# An antibody Fv against a haloarchaeal TATA binding protein

Let's begin with the starting design, an antibody Fv that lies across a strand, a loop and a helix of its target. That target is the TATA binding protein of transcription factor TFIID from Haloferacaceae, possibly just one domain of it. The structures here are models, so every effect on binding is a prediction and none is a measurement.

Target sequence: MVFTCDLENSINLSALAIHAGLENVEYEPEQFPGLIFRPPSIDSVALVFATGKVVITGVTNESLAADTIESVITLLEGVGM

Starting design: VH: QVQLVQSGAEVKKPGESVKVSCKASGYTFTDYYIHWVRQAPGQGLEWMGWIYLEDGNTQYNEKFKGRVTITADKSTSTAYMELSSLRSEDTAVYYCARLNFRSGYWGQGTTVTVSS VL: DIQMTQSPSSLSASVGDRVTITCKASQNILFLLAWYQQKPGKAPKLLISSASKLQSGVPSRFSGSGSGTDFTLTISSLQPEDFATYFCQQNLLSLRTFGQGTKVEIK

This is the structural model for those sequences.
Amino acid sequence: MVFTCDLENSINLSALAIHAGLENVEYEPEQFPGLIFRPPSIDSVALVFATGKVVITGVTNESLAADTIESVITLLEGVGM
Amino acid sequence: QVQLVQSGAEVKKPGESVKVSCKASGYTFTDYYIHWVRQAPGQGLEWMGWIYLEDGNTQYNEKFKGRVTITADKSTSTAYMELSSLRSEDTAVYYCARLNFRSGYWGQGTTVTVSS
Amino acid sequence: DIQMTQSPSSLSASVGDRVTITCKASQNILFLLAWYQQKPGKAPKLLISSASKLQSGVPSRFSGSGSGTDFTLTISSLQPEDFATYFCQQNLLSLRTFGQGTKVEIK
């Protein structure tokens, strides 16, 4: 299932990629404008955009979607956002 | 401290337009959306639209599309909402707000009275 | 659009009462819900974000719970300054929608 939410806060995707670690992200802005984040303990994918939009996919239920967005928020807090 | 300071009260006649300003301070203006929300006397909150200050993109409530225009001036950190073709039903307090997933900062409100 | 439905529309209560207000979303909004307090002539004040996260300076008698579509705001022991109107608001979509409000009045 797919969930979309808007955090309504600009995100520095380069800083986020560095903080999240290479094994957990794919960020190739020339190919795709979003950052692809795979939380290490959740079977899910978060697409994070510089506008603050987040697309959550690869989840089988809403509880995993909630866990995934919490993981994204924790990551943002780690870079002072 | 985040502050949103709105322009003063307006009295208008049907068919006129009103433009309300919202000056932001205490944060990086272009990092956030500004929403416009109105409240008719004794009624609930009604979302009118937003502007994302980095790129100038807007979205409007379909109820107001065609009558509402939201703009911003980055150099003065000020957002604007203009409502045209006013009717008596547009009498309300108009708020600007900086909303996101964890915070909500509101201007003091601007009373717009439309009377014949 | 995501419709937000509050219950009740109004209530009368005494100081010290436990007050419960509910909010239903027309679709799953995860935990992305805010609760606001509004006093006459004033702008809304954020009490709770993300369904349950109490804002700084908000008394601990306020609490929020729920996820998905069903959410609850609780005031454990009502105080004189708590007589106000309370709104829920979804934060999933940037197209914001609000509950119709719950007016809490002195009995």

Binder residues are marked HC for the heavy chain or LC for the light chain, and numbering runs sequentially along each chain.

Look first at target E8, in the loop. It forms a salt bridge with LC R96 and a hydrogen bond with HC H35, while HC Y33 and HC N100 lie against it. Nearby, HC D31 and HC Y52 hydrogen-bond to target S10. The light chain's first binding loop, CDR-L1, covers target F3 and C5 on the strand and the helix from E62 to I73. The heavy chain's CDR-H3 reaches target L7, I73, E77 and M81.

Each variant is made from the best design so far, which we'll call the template, and is compared with it.

## HC L99->I and LC L92->G

For the variant with HC L99->I and LC L92->G, predicted affinity falls far below the template's. HC L99, in CDR-H3, only grazes target E8. LC L92, in CDR-L3, rests on target C5 and makes a backbone hydrogen bond with target D6. The variant has no reliable pose, so we can't read its new contacts. Glycine may remove packing and loosen that backbone, but we can't separate the two mutations.

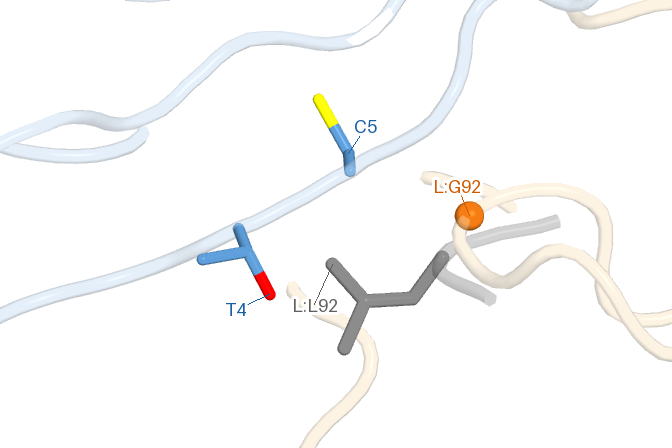
LC L92->G near target T4 and C5, with the old side chain in gray, the new one in orange and target residues in blue. In every panel, a dashed line is a polar contact in that particular model; some don't hold up in repeat predictions, and the text doesn't count them.

## LC L30->E

The LC L30->E variant is expected to bind far more weakly than the template. This CDR-L1 leucine sits against target F3 and A65, where strand and helix meet, and with glutamate the model finds no convincing placement. A carboxylate is probably a poor partner for that nonpolar patch, especially with target E62 nearby.

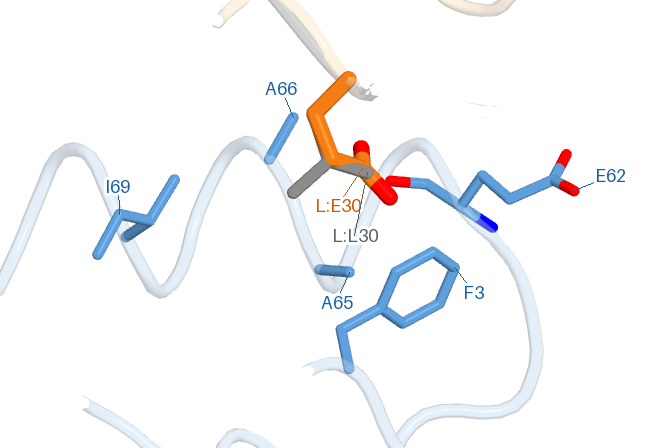
LC L30->E laid onto the earlier design's pose, with target F3, E62, A65, A66 and I69.

## HC L99->I and LC L30->R

With HC L99->I and LC L30->R, the interface is likely far worse than the template's. We give up the leucine on target F3 and A65, alter the residue that brushes target E8, and again get no dependable pose. A positive charge may suit the nonpolar patch no better than a negative one, though the heavy-chain mutation could also be responsible.

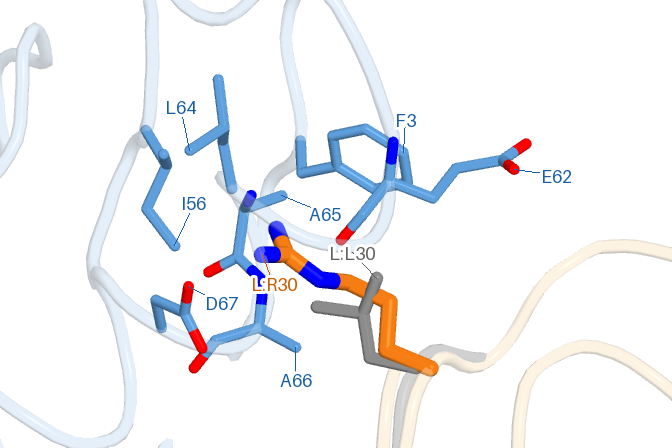
LC L30->R laid onto the earlier design's pose, with target residues including F3, E62, A65 and A66.

## HC T30->Q

Now the binder is altered by HC T30->Q, and its predicted grip stays about as it was. Threonine and glutamine at this CDR-H1 position both just skim target S10. The longer side chain apparently finds nothing more to hold, and we keep the template.

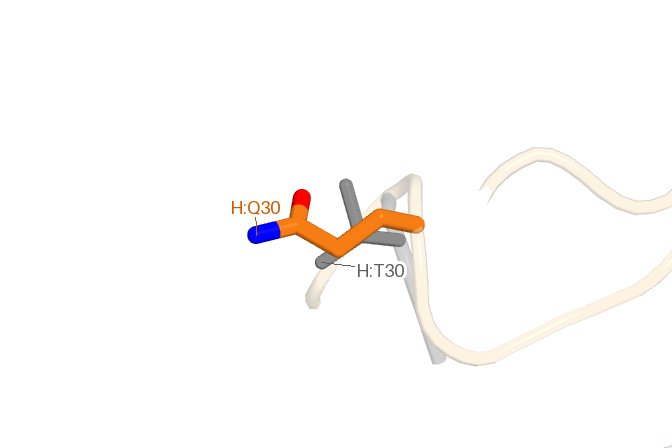
HC T30->Q, with no target residue close enough to be drawn.

## HC Y32->W

Judged against the template, the HC Y32->W variant's modelled hold is far looser. The tyrosine, also in CDR-H1, leans on target N9, whereas the tryptophan variant has no trustworthy pose. Perhaps the larger ring system, which also lacks the hydroxyl, doesn't fit beside the target's loop.

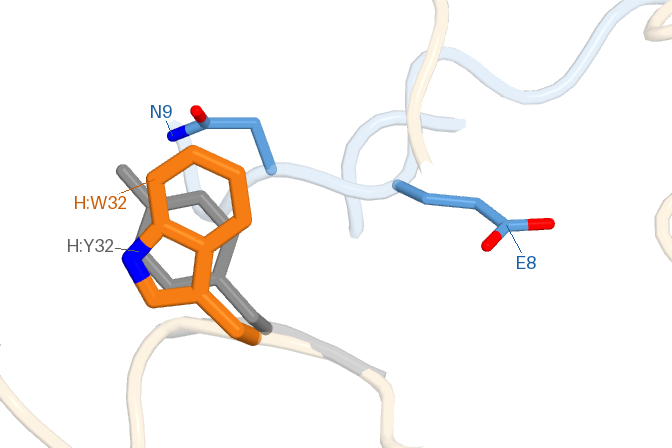
HC Y32->W laid onto the earlier design's pose, beside target E8 and N9.

## LC L30->W

For LC L30->W, predicted affinity drops steeply relative to the template. Leucine's fit against target F3 and A65 gives way to an uncertain placement. Notice that tryptophan is hydrophobic too. Taken with the charged replacements, this suggests the site needs both nonpolar character and something close to leucine's size.

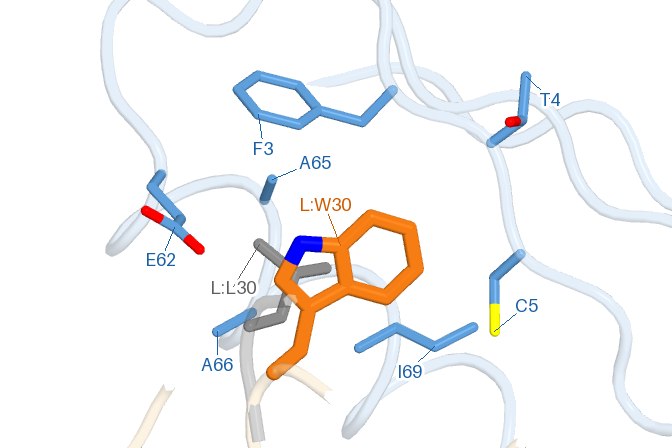
LC L30->W among target residues including F3, C5, A65 and I69.

## LC L32->Q

We expect the LC L32->Q variant to bind much more weakly than the template. This CDR-L1 leucine covers target C5, and glutamine leaves the complex without a credible pose. An amide wants hydrogen-bond partners, which this nonpolar spot probably can't supply. We are still working from the starting design.

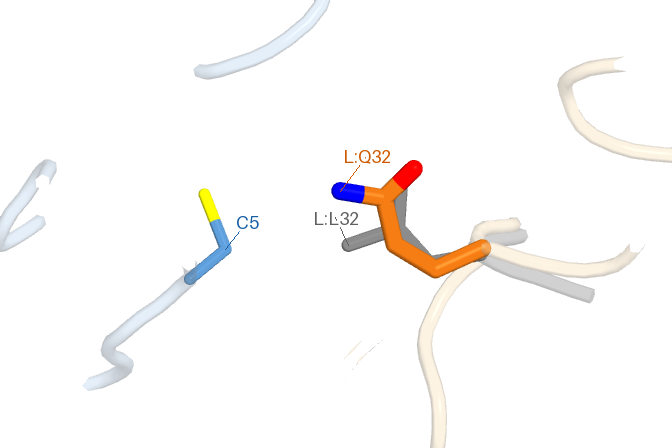
LC L32->Q next to target C5.

## HC R102->K

The interface of HC R102->K is likely better than the template's. In CDR-H3, the arginine forms a salt bridge with target E77 and a hydrogen bond to the backbone of target M81. Lysine keeps only the latter.

So where is the gain? HC N100 picks up a hydrogen bond to target N9, and HC F101 gains a backbone-to-backbone bond with target L7. The slimmer side chain may let the whole loop settle more favorably, outweighing the lost salt bridge. This variant becomes the template.

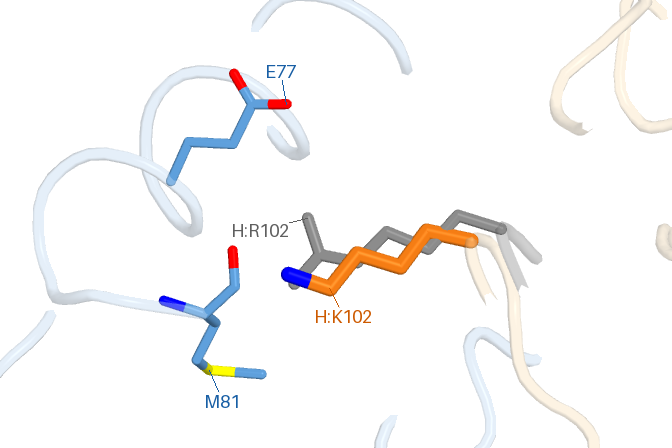
HC R102->K with target E77 and M81.

## HC F101->Y

Next comes HC F101->Y, which leaves the computed grip essentially unchanged. Both rings, in CDR-H3, nestle against target L7 and I73, and the backbone bond to target L7 survives. Tyrosine adds a hydrogen bond to the backbone of target M81, while HC Y32 loses contact with target N9. Those changes may cancel, and the template stays.

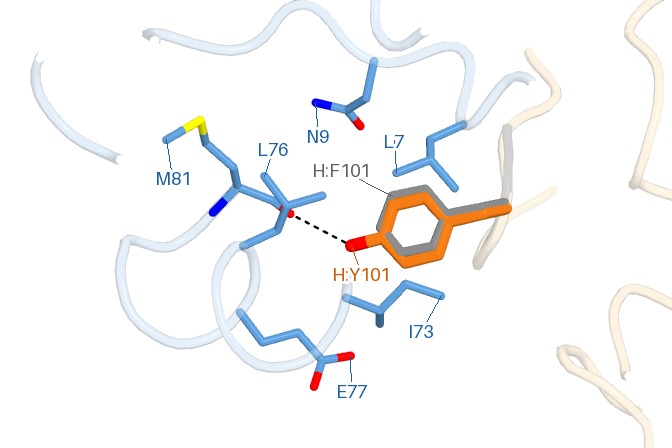
HC F101->Y among target residues including L7, I73 and M81.

## LC R96->K

Compared with the template, the LC R96->K variant's predicted hold is far firmer. Either side chain, reaching from CDR-L3, makes the salt bridge with target E8, and the only new contact is between LC L30 and target A66. Lysine's compact charged tip may fit better around that crowded glutamate, but the contacts don't explain so large a gain. We carry this lysine forward alongside HC K102.

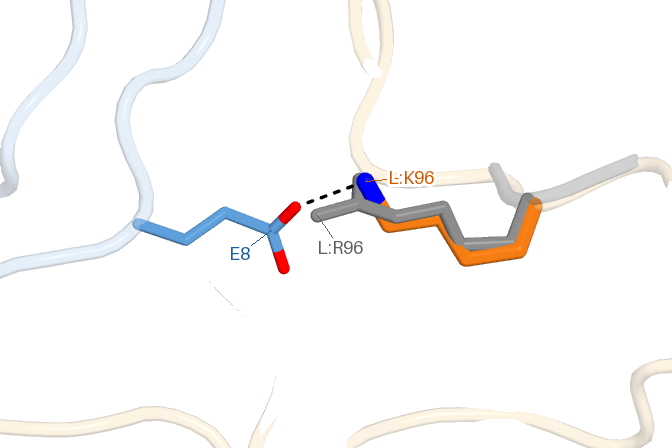
LC R96->K with target E8.

## LC N28->R

For LC N28->R, predicted affinity stays roughly level with the template's. This CDR-L1 asparagine touches target E62 and hydrogen-bonds to it. Arginine keeps the contact and trades the hydrogen bond for a salt bridge. At the edge of an interface, water competes for charged groups, which may be why the trade brings no clear benefit. The asparagine stays.

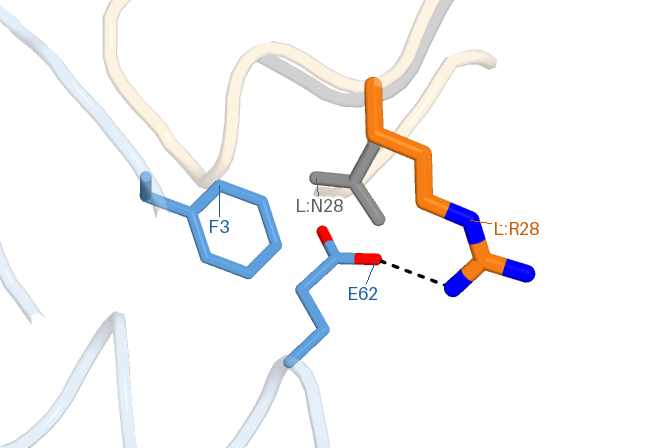
LC N28->R near target F3 and E62.

## HC Y52->W and HC F101->I

The variant combining HC Y52->W and HC F101->I is predicted to bind more weakly than the template. In CDR-H2, tryptophan lies against target S10 and T51 but lacks tyrosine's hydrogen bond to S10. Isoleucine still meets target L7 and I73, yet the backbone bond to L7 disappears.

The neighbors shift too: HC N100 loses its bond to target N9, and HC Y33 gains packing on target D6 as LC S94 loses it. The missing hydrogen bonds plausibly explain the decline, though we can't assign it to either mutation.

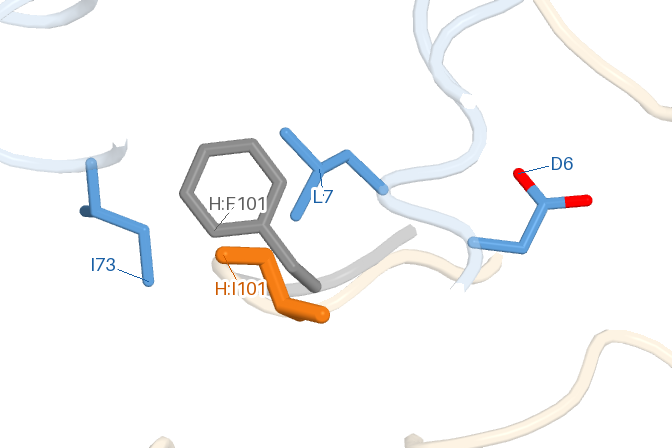
HC F101->I with target D6, L7 and I73.

## HC F101->Y and LC F31->V

With HC F101->Y and LC F31->V, the interface is likely better than the template's. The tyrosine keeps the backbone bond to target L7 and the packing on L7 and I73. It also reaches target N9 and L76 and bonds to the backbone of M81. In CDR-L1, the phenylalanine spans target A66, I69, E70 and I73, while valine touches only E70.

Around them, LC L30 gains target I69, LC N28 gains target F3, and LC K53 gains target E77. HC D31 loosens its contact with target S10, and HC Y32 leaves target N9. Removing a bulky ring may let the light chain seat differently against the helix. Tyrosine alone was neutral, but on an earlier template, and valine is never tried alone, so the credit goes to the pair. Both enter the template.

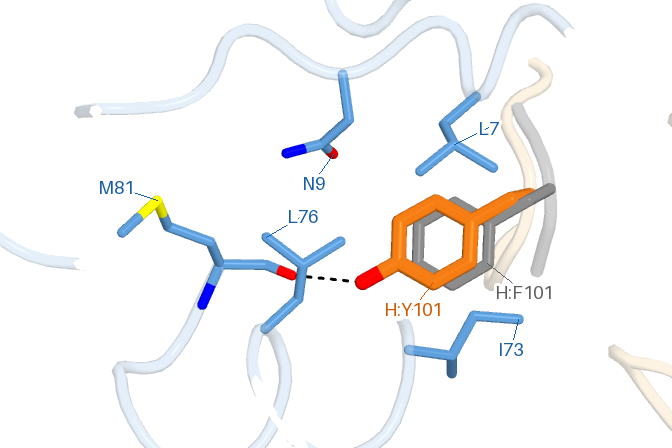
HC F101->Y with target L7, N9, I73, L76 and M81.

## LC N28->D and LC S50->D

Here the binder is altered by LC N28->D and LC S50->D, and its predicted grip loosens. LC D28 still touches target F3, but the hydrogen bond to target E62 gives way to two negative charges side by side. In CDR-L2, a serine that hardly reaches target I73 becomes an aspartate close to target E77.

LC K53 loses its contact with that glutamate, and HC Y101 loses target N9, although HC D31 and HC Y32 recover their earlier contacts. Repulsion from the acidic helix is the likely cause, at either site or both. We keep the template.

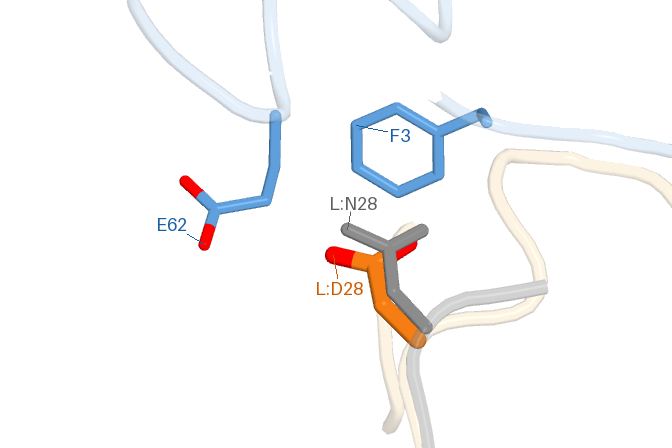
LC N28->D beside target F3 and E62.

## LC L30->G and LC L93->G

Set against the template, the variant with LC L30->G and LC L93->G has a far looser predicted hold. LC L30 now fills the space among target F3, A65, A66 and I69, whereas glycine scarcely reaches F3 and A66. In CDR-L3, LC L93 only brushes target E8, and its replacement is similarly peripheral to target D6 and E8.

LC N28 adds contacts with target E62, and LC L92 with target F3, evidently without compensating. The emptied nonpolar patch is the natural suspect, though two glycines could also make the loops floppier. Neither mutation is kept.

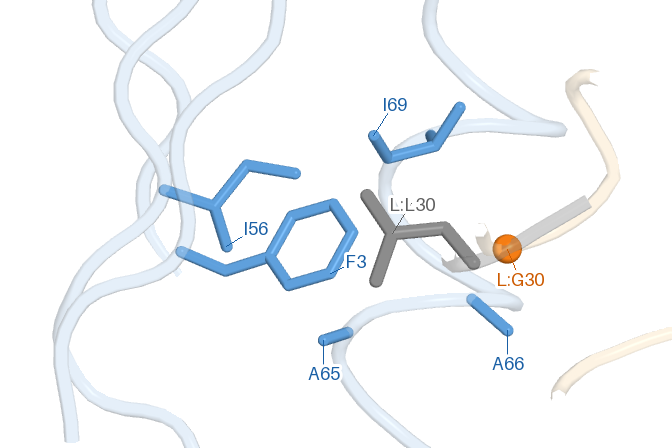
LC L30->G with target F3, I56, A65, A66 and I69.

## The design we arrive at

The best design overall carries HC R102->K, LC R96->K, HC F101->Y and LC F31->V. It is predicted to bind far better than the starting design, with a confidently modelled interface.

Final design: VH: QVQLVQSGAEVKKPGESVKVSCKASGYTFTDYYIHWVRQAPGQGLEWMGWIYLEDGNTQYNEKFKGRVTITADKSTSTAYMELSSLRSEDTAVYYCARLNYKSGYWGQGTTVTVSS VL: DIQMTQSPSSLSASVGDRVTITCKASQNILVLLAWYQQKPGKAPKLLISSASKLQSGVPSRFSGSGSGTDFTLTISSLQPEDFATYFCQQNLLSLKTFGQGTKVEIK

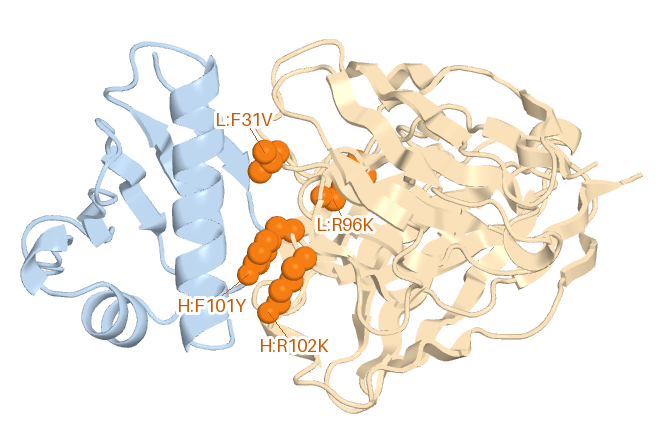
The whole final complex, with the target in pale blue, the binder in pale orange and side chains that differ from the start as orange spheres.

## What this target wants

The predictions favor a polar network around target E8, with lysine at LC 96 supplying the charge and HC H35 a hydrogen bond. Alongside, HC Y33, HC N100 and HC Y52 bond to target D6, N9 and S10, respectively.

Over target F3, C5 and the adjoining helix, they favor leucines at LC 30, LC 32 and LC 92, the last also bonding through its backbone to target D6. Against target L7 and I73, they favor an aromatic ring at HC 101, best as tyrosine paired with valine at LC 31. Lysine at HC 102 holds the backbone of target M81, and LC K53 pairs with target E77. LC 28 accepts asparagine or arginine, and HC 30 threonine or glutamine.

Finally, the predictions argue against tryptophan at HC 32, against charged, bulky or absent side chains at LC 30, against glutamine at LC 32, and against adding acids near target E62 and E77.